Side-chain replacements in a minibinder against a DUF1541 protein

The target is a DUF1541 domain-containing protein from Actinomycetes.

Target sequence: MTRRLILATAATLGALTLSACSTADEPEQTPATSATHDHESMQHDHAQDGGAPPGGIVEATDATYPVGTDVTVLADHMPGMEGEKGTITGAFDTTAYAVSYTPTDGSDPVVNHKWVVHEELENPGPAPLADGTEVVLTAEHMAGMSGATATIDSSTQETVYMVDIEADGMTMTNHKWAVESELEPAK

Starting binder: QDEDYFFYFYDNYDYWFYFLYQKYRRKFGSDDPLDFFRYQLRRTGGQAYNYVRYYYRRYLRRRRRRR

Folding the sequences together gives this model.
């Protein structure tokens, strides 16, 4: 149990041994040990891990991109997303919606957010919902989304995927959601 | 490093947005959030622009409260 404390002390000795190499002086050797300065941390809007699929969602059979398949992401829902490498971690038979809503936390309205799936709506009835339908979101992709009243802007019944995305030294796992037309085979 | 901006984005924003901010800092050697937002807004359109604009307005609102 105490072996991990011993590892923590080795870093201090390493700093002293670097004096001969004239390493770029990092005088702020205050250990960046506590990266957590949170006491009311709202879950990040898009967490690094998107987590488990919503309850009730149906796994796709014969998906174009089975779990484990490498893909190139064509979607540009967020800056710099298009062209990044992805790996399929889930494939589902559901309806995806673009939605517009006012977040519950008083933030500005979100317009045409892609995507939420049918299983991320409160009591939606049968899919697909018509454009203009008002729904309550149960998705938590962004802060203030869960519990918000939204309007359906559009829908698609393509296969819907969770994807691990790698971008320039960062990995986002189980990102929700990409639809099939937003993916292509990796080279 | 000014931890306020780093943890501010980490605690209050999207993980992807936090990733973009880290890339910006490495590329330009600057951590000015207003310059970061200007950079992103100039290079995005469509849904990506709306995404950046949403967080830009959120930043401006919170910045006024922190003064």
């Amino acid at each position: 149990m105490t072996r991990r404390l011993i590892l923590a002390t080795a870093a201090t000795l390493g700093a002293l041994t670097l004096s001969a190499c004239s390493t770029a002086d990092e005088p702020e050797q205050t250990p960046a040990t506590s990266a957590t300065h949170d006491h009311e941390s709202m879950q990040h809007d898009h967490a690094q891990d998107g987590g488990a699929p919503p309850g009730g969602i149906v796994e796709a059979t014969d998906a174009t991109y089975p779990v484990g398949t490498d893909v190139t992401v064509l979607a540009d829902h967020m800056p710099g997303m298009e062209g990044e490498k992805g790996t399929i971690t889930g494939a589902f038979d559901t309806t995806a919606y673009a939605v517009s809503y006012t977040p519950t936390d008083g933030s500005d309205p979100v317009v045409n957010h892609k995507w939420v799936v049918h299983e991320e709506l409160e009591n939606p009835g049968p899919a697909p919902l018509a454009d203009g339908t008002e729904v309550v979101l149960t998705a938590e992709h962004m802060a203030g989304m869960s519990g918000a009243t939204a309007t359906i802007d559009s829908s698609t019944q393509e296969t819907v995927y969770m994807v691990d995305i790698e971008a320039d030294g960062m990995t986002m796992t189980n990102h929700k959601w990409a639809v099939e037309s937003e993916l292509e085979p990796a080279k | 490093q000014d931890e306020d901006y780093f943890f501010y984005f980490y605690d209050n924003y999207d993980y992807w947005f936090y990733f973009l901010y880290q890339k910006y800092r490495r590329k330009f050697g600057s951590d000015d959030p207003l310059d970061f937002f200007r950079y992103q807004l100039r290079r995005t359109g469509g849904q990506a622009y709306n995404y950046v604009r949403y967080y830009y307005r959120r930043y401006l609102r919170r910045r006024r409260r922190r003064r």

All structures and verdicts on binding here come from computation, and none from experiment.

The first mutant has phenylalanine in place of binder Tyr15, leucine in place of Val52 and isoleucine in place of Arg57. Tyr15 hydrogen-bonds to target His46 and Gln48, Val52 touches target Pro79, and Arg57 forms a salt bridge with target Asp108. The combination is computed to be unfavorable. Its placement is uncertain, but removing a hydroxyl and a charge may cost polar contacts.

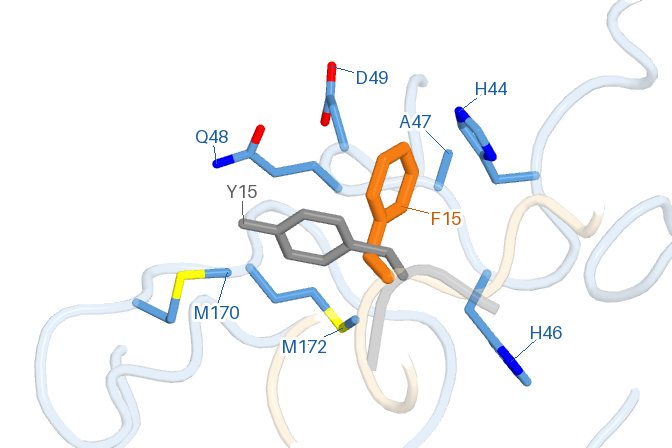
Phenylalanine (new, orange) in place of Tyr15 (old, gray), overlaid on the parent's pose near target His46 and Gln48 (blue). Only one of the repeated predictions is pictured each time, with dashes for its possible hydrogen bonds; a bond that most other predictions lack is treated as absent in the text.

Next, aspartate replaces Gln47, which rests on target Lys114, and proline replaces Tyr51, which lies against target Met78 and Pro79. This mutant scores below the parent sequence. No reliable pose emerges; proline may disrupt the binder's fourth helix, which holds both positions.

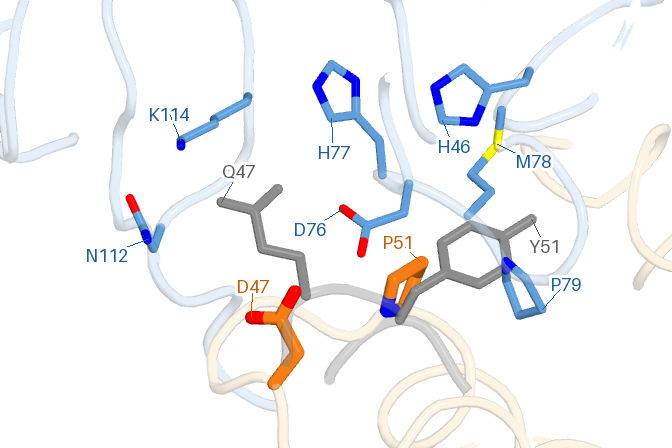
Aspartate 47 and proline 51 overlaid on the parent's pose, near target Met78, Pro79 and Lys114.

Threonine in place of Asp11 comes with aspartate in place of Trp16 and methionine in place of Ala48. Asp11 grazes the target, and Ala48 touches target Pro79. Trp16 lies among target Met78, Met81, Ile165, Ala167 and Met172 and hydrogen-bonds to the Pro79 backbone. The result is a predicted loss. The binding mode is unresolved, though a small, charged residue probably suits that hydrophobic patch poorly.

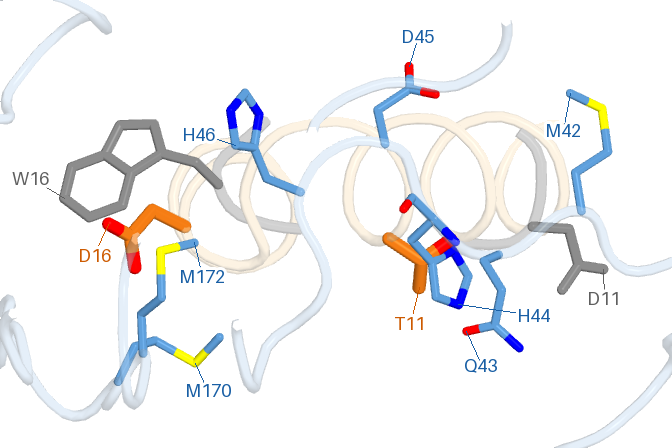
Aspartate 16 and threonine 11 overlaid on the parent's pose, with target His44, Met170 and Met172.

Another mutant puts asparagine in place of Tyr15, threonine in place of Trp16 and proline in place of Gln47, residues that meet target Gln48, the methionine patch and Lys114, respectively. It is inferior by the score. With no dependable pose, lost aromatic surface and a strained helix are both plausible causes.

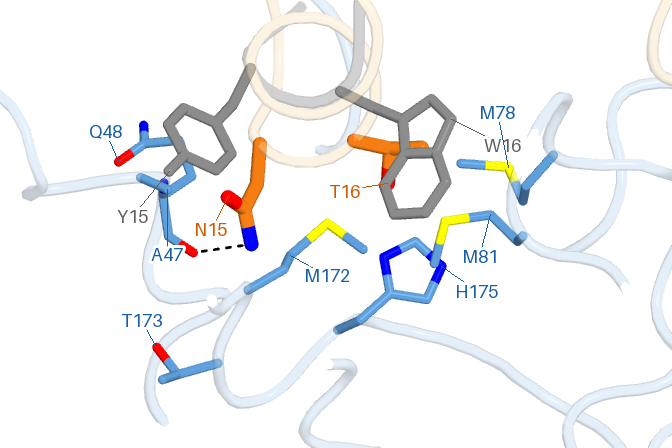
Threonine 16 and asparagine 15, with target Gln48, Met78 and Met172.

Asparagine then replaces Phe7, which has no stable contact, and leucine replaces Tyr15, the partner of target His46 and Gln48. The score is essentially unchanged, and the starting sequence remains the parent. The pose is doubtful, but the tie suggests that Tyr15 is not indispensable here.

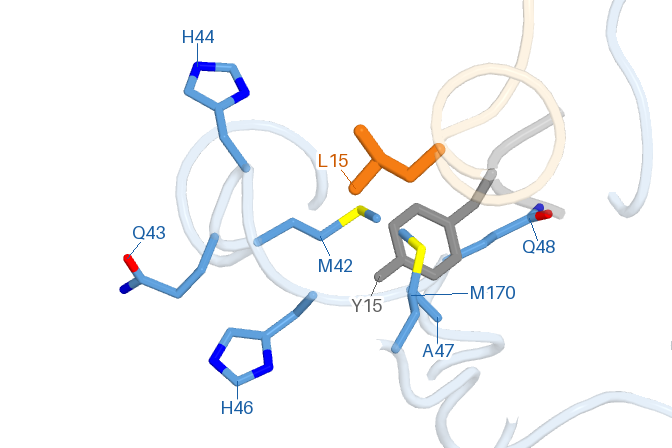
Leucine in place of Tyr15, near target His46, Gln48 and Met170.

Glutamine in place of Tyr8, which makes no lasting contact, accompanies tryptophan in place of Tyr54, which touches target Ser107, Val110 and Met142. The pair is expected to enhance affinity and is carried forward. In a shifted pose, Trp54 keeps those neighbors, adds target Asp108 and hydrogen-bonds to its backbone. Gln8 stays uninvolved, so the larger ring and its NH are the likelier cause.

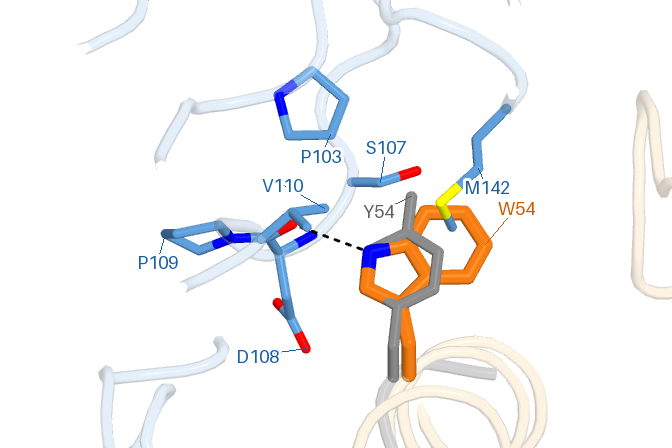
Tryptophan in place of Tyr54 beside target Ser107, Asp108 and Val110, with the old binder overlaid on the new pose.

The second helix then receives proline in place of Asn12, glutamine in place of Phe19 and arginine in place of Lys23. Asn12 has no steady partner, Phe19 touches target Met170, and Lys23 pairs with target Asp168. A large predicted gain makes this the parent sequence. The binder shifts, with Pro12 meeting target Gln48 and Met172, Gln19 adding a hydrogen bond to the target's Thr171 backbone, and Arg23 keeping the salt bridge while reaching Met170. Trp16, Phe17 and Leu20 also gain contacts, while Arg57 stops leaning on target Asp108. The helix seems better seated, though no single replacement can take the credit.

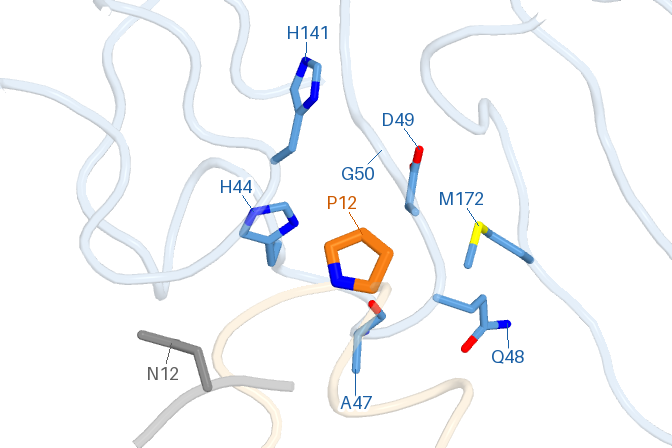
Proline in place of Asn12 near target Gln48 and Met172, with the old binder overlaid on the new pose.

The following mutant has threonine in place of Gln40, leucine in place of Gln47 and proline in place of Arg61. Gln40 brushes target Pro79, Gln47 now hydrogen-bonds to the backbone of target Val111 and Asn112, and Arg61 pairs with target Asp108. It scores far below the parent. Its position cannot be established, but leucine and proline lack the groups for those polar bonds.

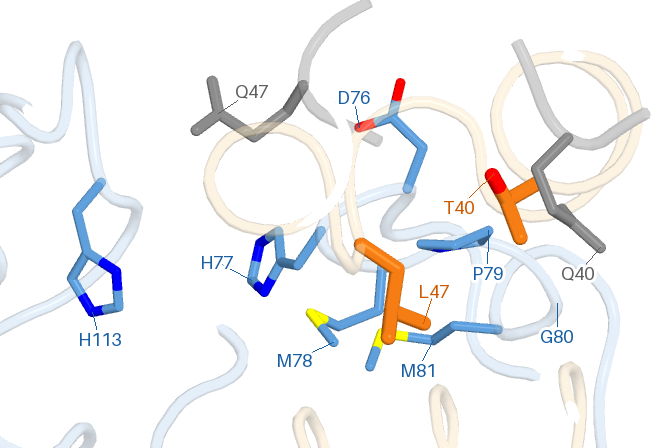
Leucine 47 and threonine 40 overlaid on the parent's pose, near target Asp76, Pro79 and His113.

Histidine replaces Phe9, which skims target Ala47, while glutamate replaces Gln19 and isoleucine replaces Gln47, both hydrogen-bonded to target backbone. This set is expected to reduce affinity. The pose moves, and His9 finds target Asp105 and Ala143. Glu19 retains target Met170 and Ile47 rests on target Asn112 and Lys114, but both backbone interactions vanish, as does Trp16's contact with target Thr171. Neither new side chain at 19 or 47 ordinarily donates a hydrogen bond, which may explain the loss.

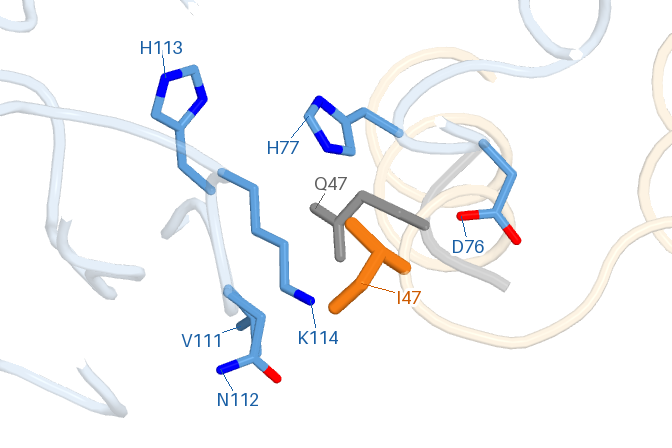
Isoleucine in place of Gln47, near target Val111, Asn112 and Lys114.

Methionine in place of Tyr15, now against target Ala47 and Gln48, is combined with leucine in place of Ala48. Binder Ala48 touches target Met78 and Pro79 and shares a main-chain hydrogen bond with Asp76. The mutant is computed to be strongly unfavorable. No trustworthy pose results, but leucine may crowd that close backbone approach.

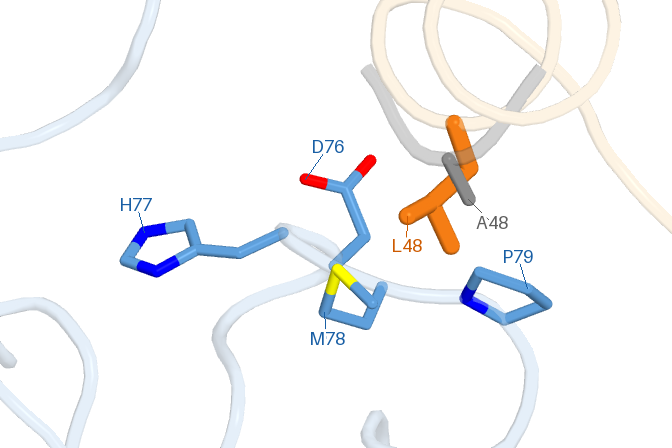
Leucine in place of Ala48, overlaid on the parent's pose beside target Asp76, Met78 and Pro79.

Leucine again replaces Ala48 at the target's Pro79 loop, now with methionine in place of Arg23 and asparagine in place of Arg61, which pair with target Asp168 and Asp108. The predicted loss is large. Met23 and Leu48 keep their packing partners in an altered pose, but both salt bridges and the Asp76 hydrogen bond disappear. Gln47 also loses its bond to target Asn112, and Tyr51 loses target Val110 and His113. Missing charges and crowding could each contribute.

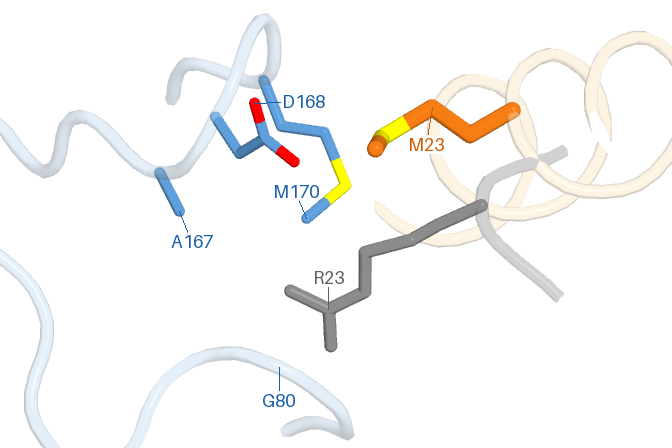
Methionine in place of Arg23, near target Asp168 and Met170.

Valine replaces Asp11, now touching target Met142 and bonded to the Ala143 backbone, and serine replaces Trp16 in the methionine patch. This mutant is far inferior by the score. Its placement is unreliable; serine presumably leaves the patch uncovered, and valine's side chain cannot hydrogen-bond.

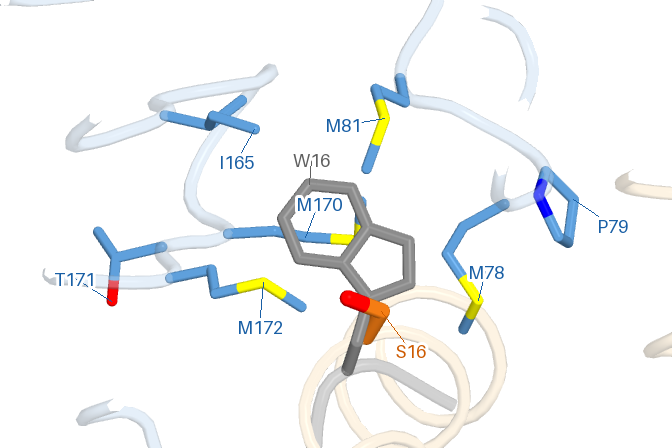
Serine in place of Trp16, overlaid on the parent's pose among target Met78, Met81, Ile165 and Met172.

Next comes methionine in place of Phe17, which lies on target Met78 and Pro79, with tryptophan in place of Gln40, which barely reaches Pro79. The mutant scores above the parent sequence and succeeds it. Met17 keeps the same partners, Trp40 covers target Pro79 and Gly80, and Ala48 now packs against target Asp76. Fuller enclosure of this loop is the likely benefit.

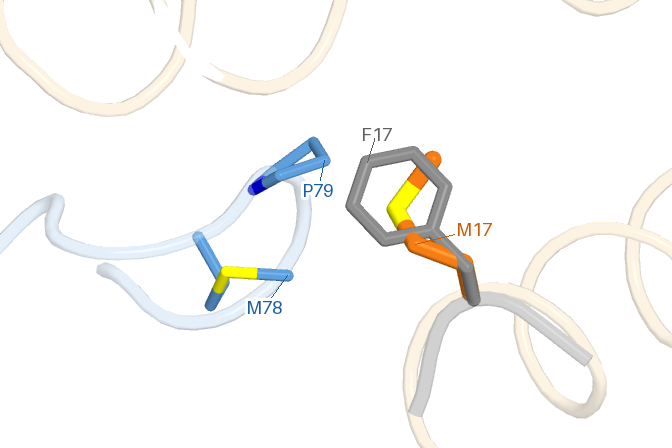
Methionine in place of Phe17, beside target Met78 and Pro79.

Proline replaces Tyr10, which grazes target Ala47, and arginine replaces Gln22, which has no regular partner. The prediction hardly moves, so the parent stays. Pro10 touches target Ala143 and Arg22 remains free, suggesting that both positions are peripheral.

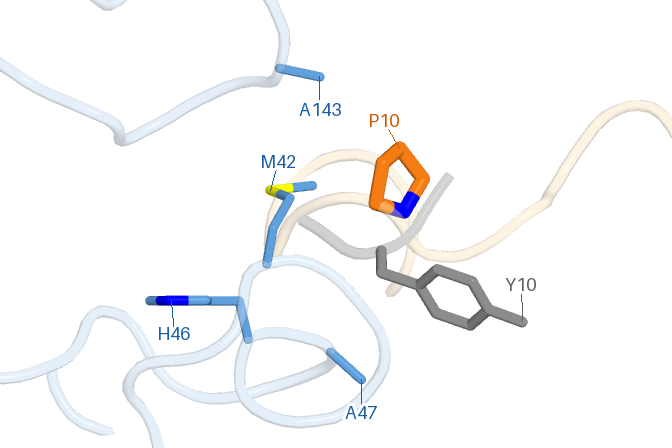
Proline in place of Tyr10, near target Ala47 and Ala143.

Glutamates replace Tyr5 and Asp35, neither in steady contact, and alanine replaces Thr44, which touches target Pro79. The mutant scores level with the parent and is not kept. The glutamates engage nothing and Ala44 lets go of Pro79, while Trp54 gains a hydrogen bond to the target's Pro109 backbone. These changes may be minor or may cancel.

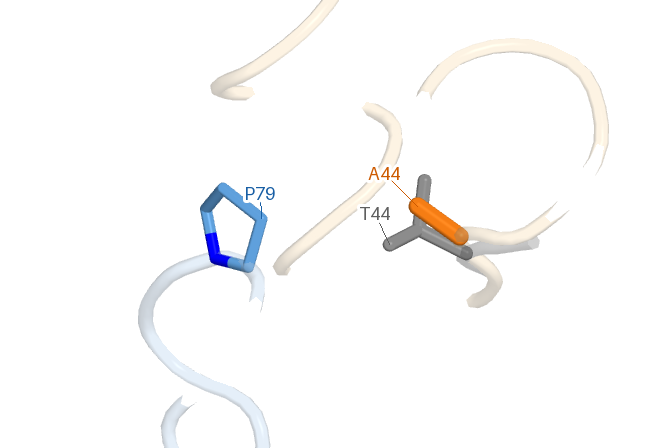
Alanine in place of Thr44, near target Pro79.

Proline in place of Tyr10, at the edge by target Ala47, now joins valine in place of Tyr51 and tryptophan in place of the noncontacting Arg62. Tyr51 touches target Met78, Val110 and Met142 and hydrogen-bonds to His113. The combination is computed to be favorable and is retained. The pose shifts, Val51 settles on target Met78 and Pro79, and neither Pro10 nor Trp62 holds a contact. Valine may fit the loop more comfortably, but the contacts do not explain the gain.

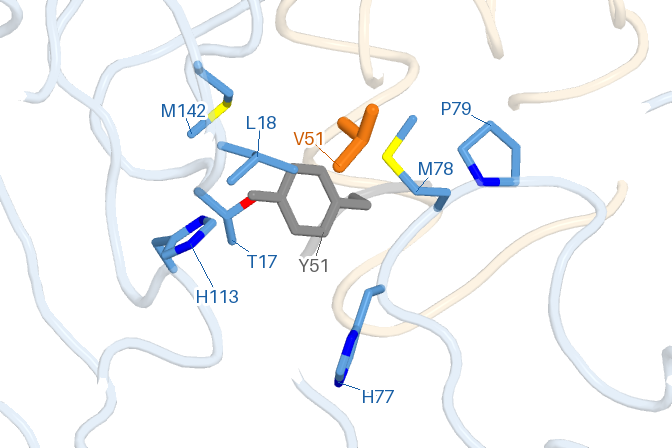
Valine in place of Tyr51, near target Met78, Pro79 and His113.

That mutant is the best overall, scoring far above the start with a confidently predicted interface.

Final binder: QDEDYFFQFPDPYDYWMYQLYQRYRRKFGSDDPLDFFRYWLRRTGGQAYNVVRWYYRRYLRWRRRRR

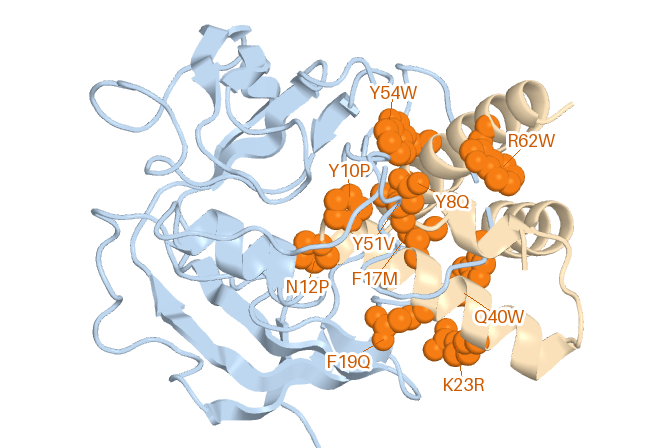
The final complex, with the target pale blue, the binder pale orange and side chains that differ from the start as orange spheres.

The predictions favor a binder that covers the target's methionine patch and surrounds its Pro79 loop. Trp16 supplies the large aromatic core, with Pro12 beside target Met172. Met17, Leu20, Trp40, Val51 and Val52 provide nonpolar surface around target Pro79, and a small Ala48 allows close approach to target Asp76. Around them, the models favor glutamines at binder positions 19 and 47 for bonding to target backbone, tryptophan at 54 against target Asp108, and arginines at 23 and 61 opposite target Asp168 and Asp108.

The predictions disfavor shrinking Trp16, enlarging Ala48, removing those glutamine amides or arginine charges, and putting proline in the fourth helix. Every replacement was scored in combination, so the preference at any one position remains an inference.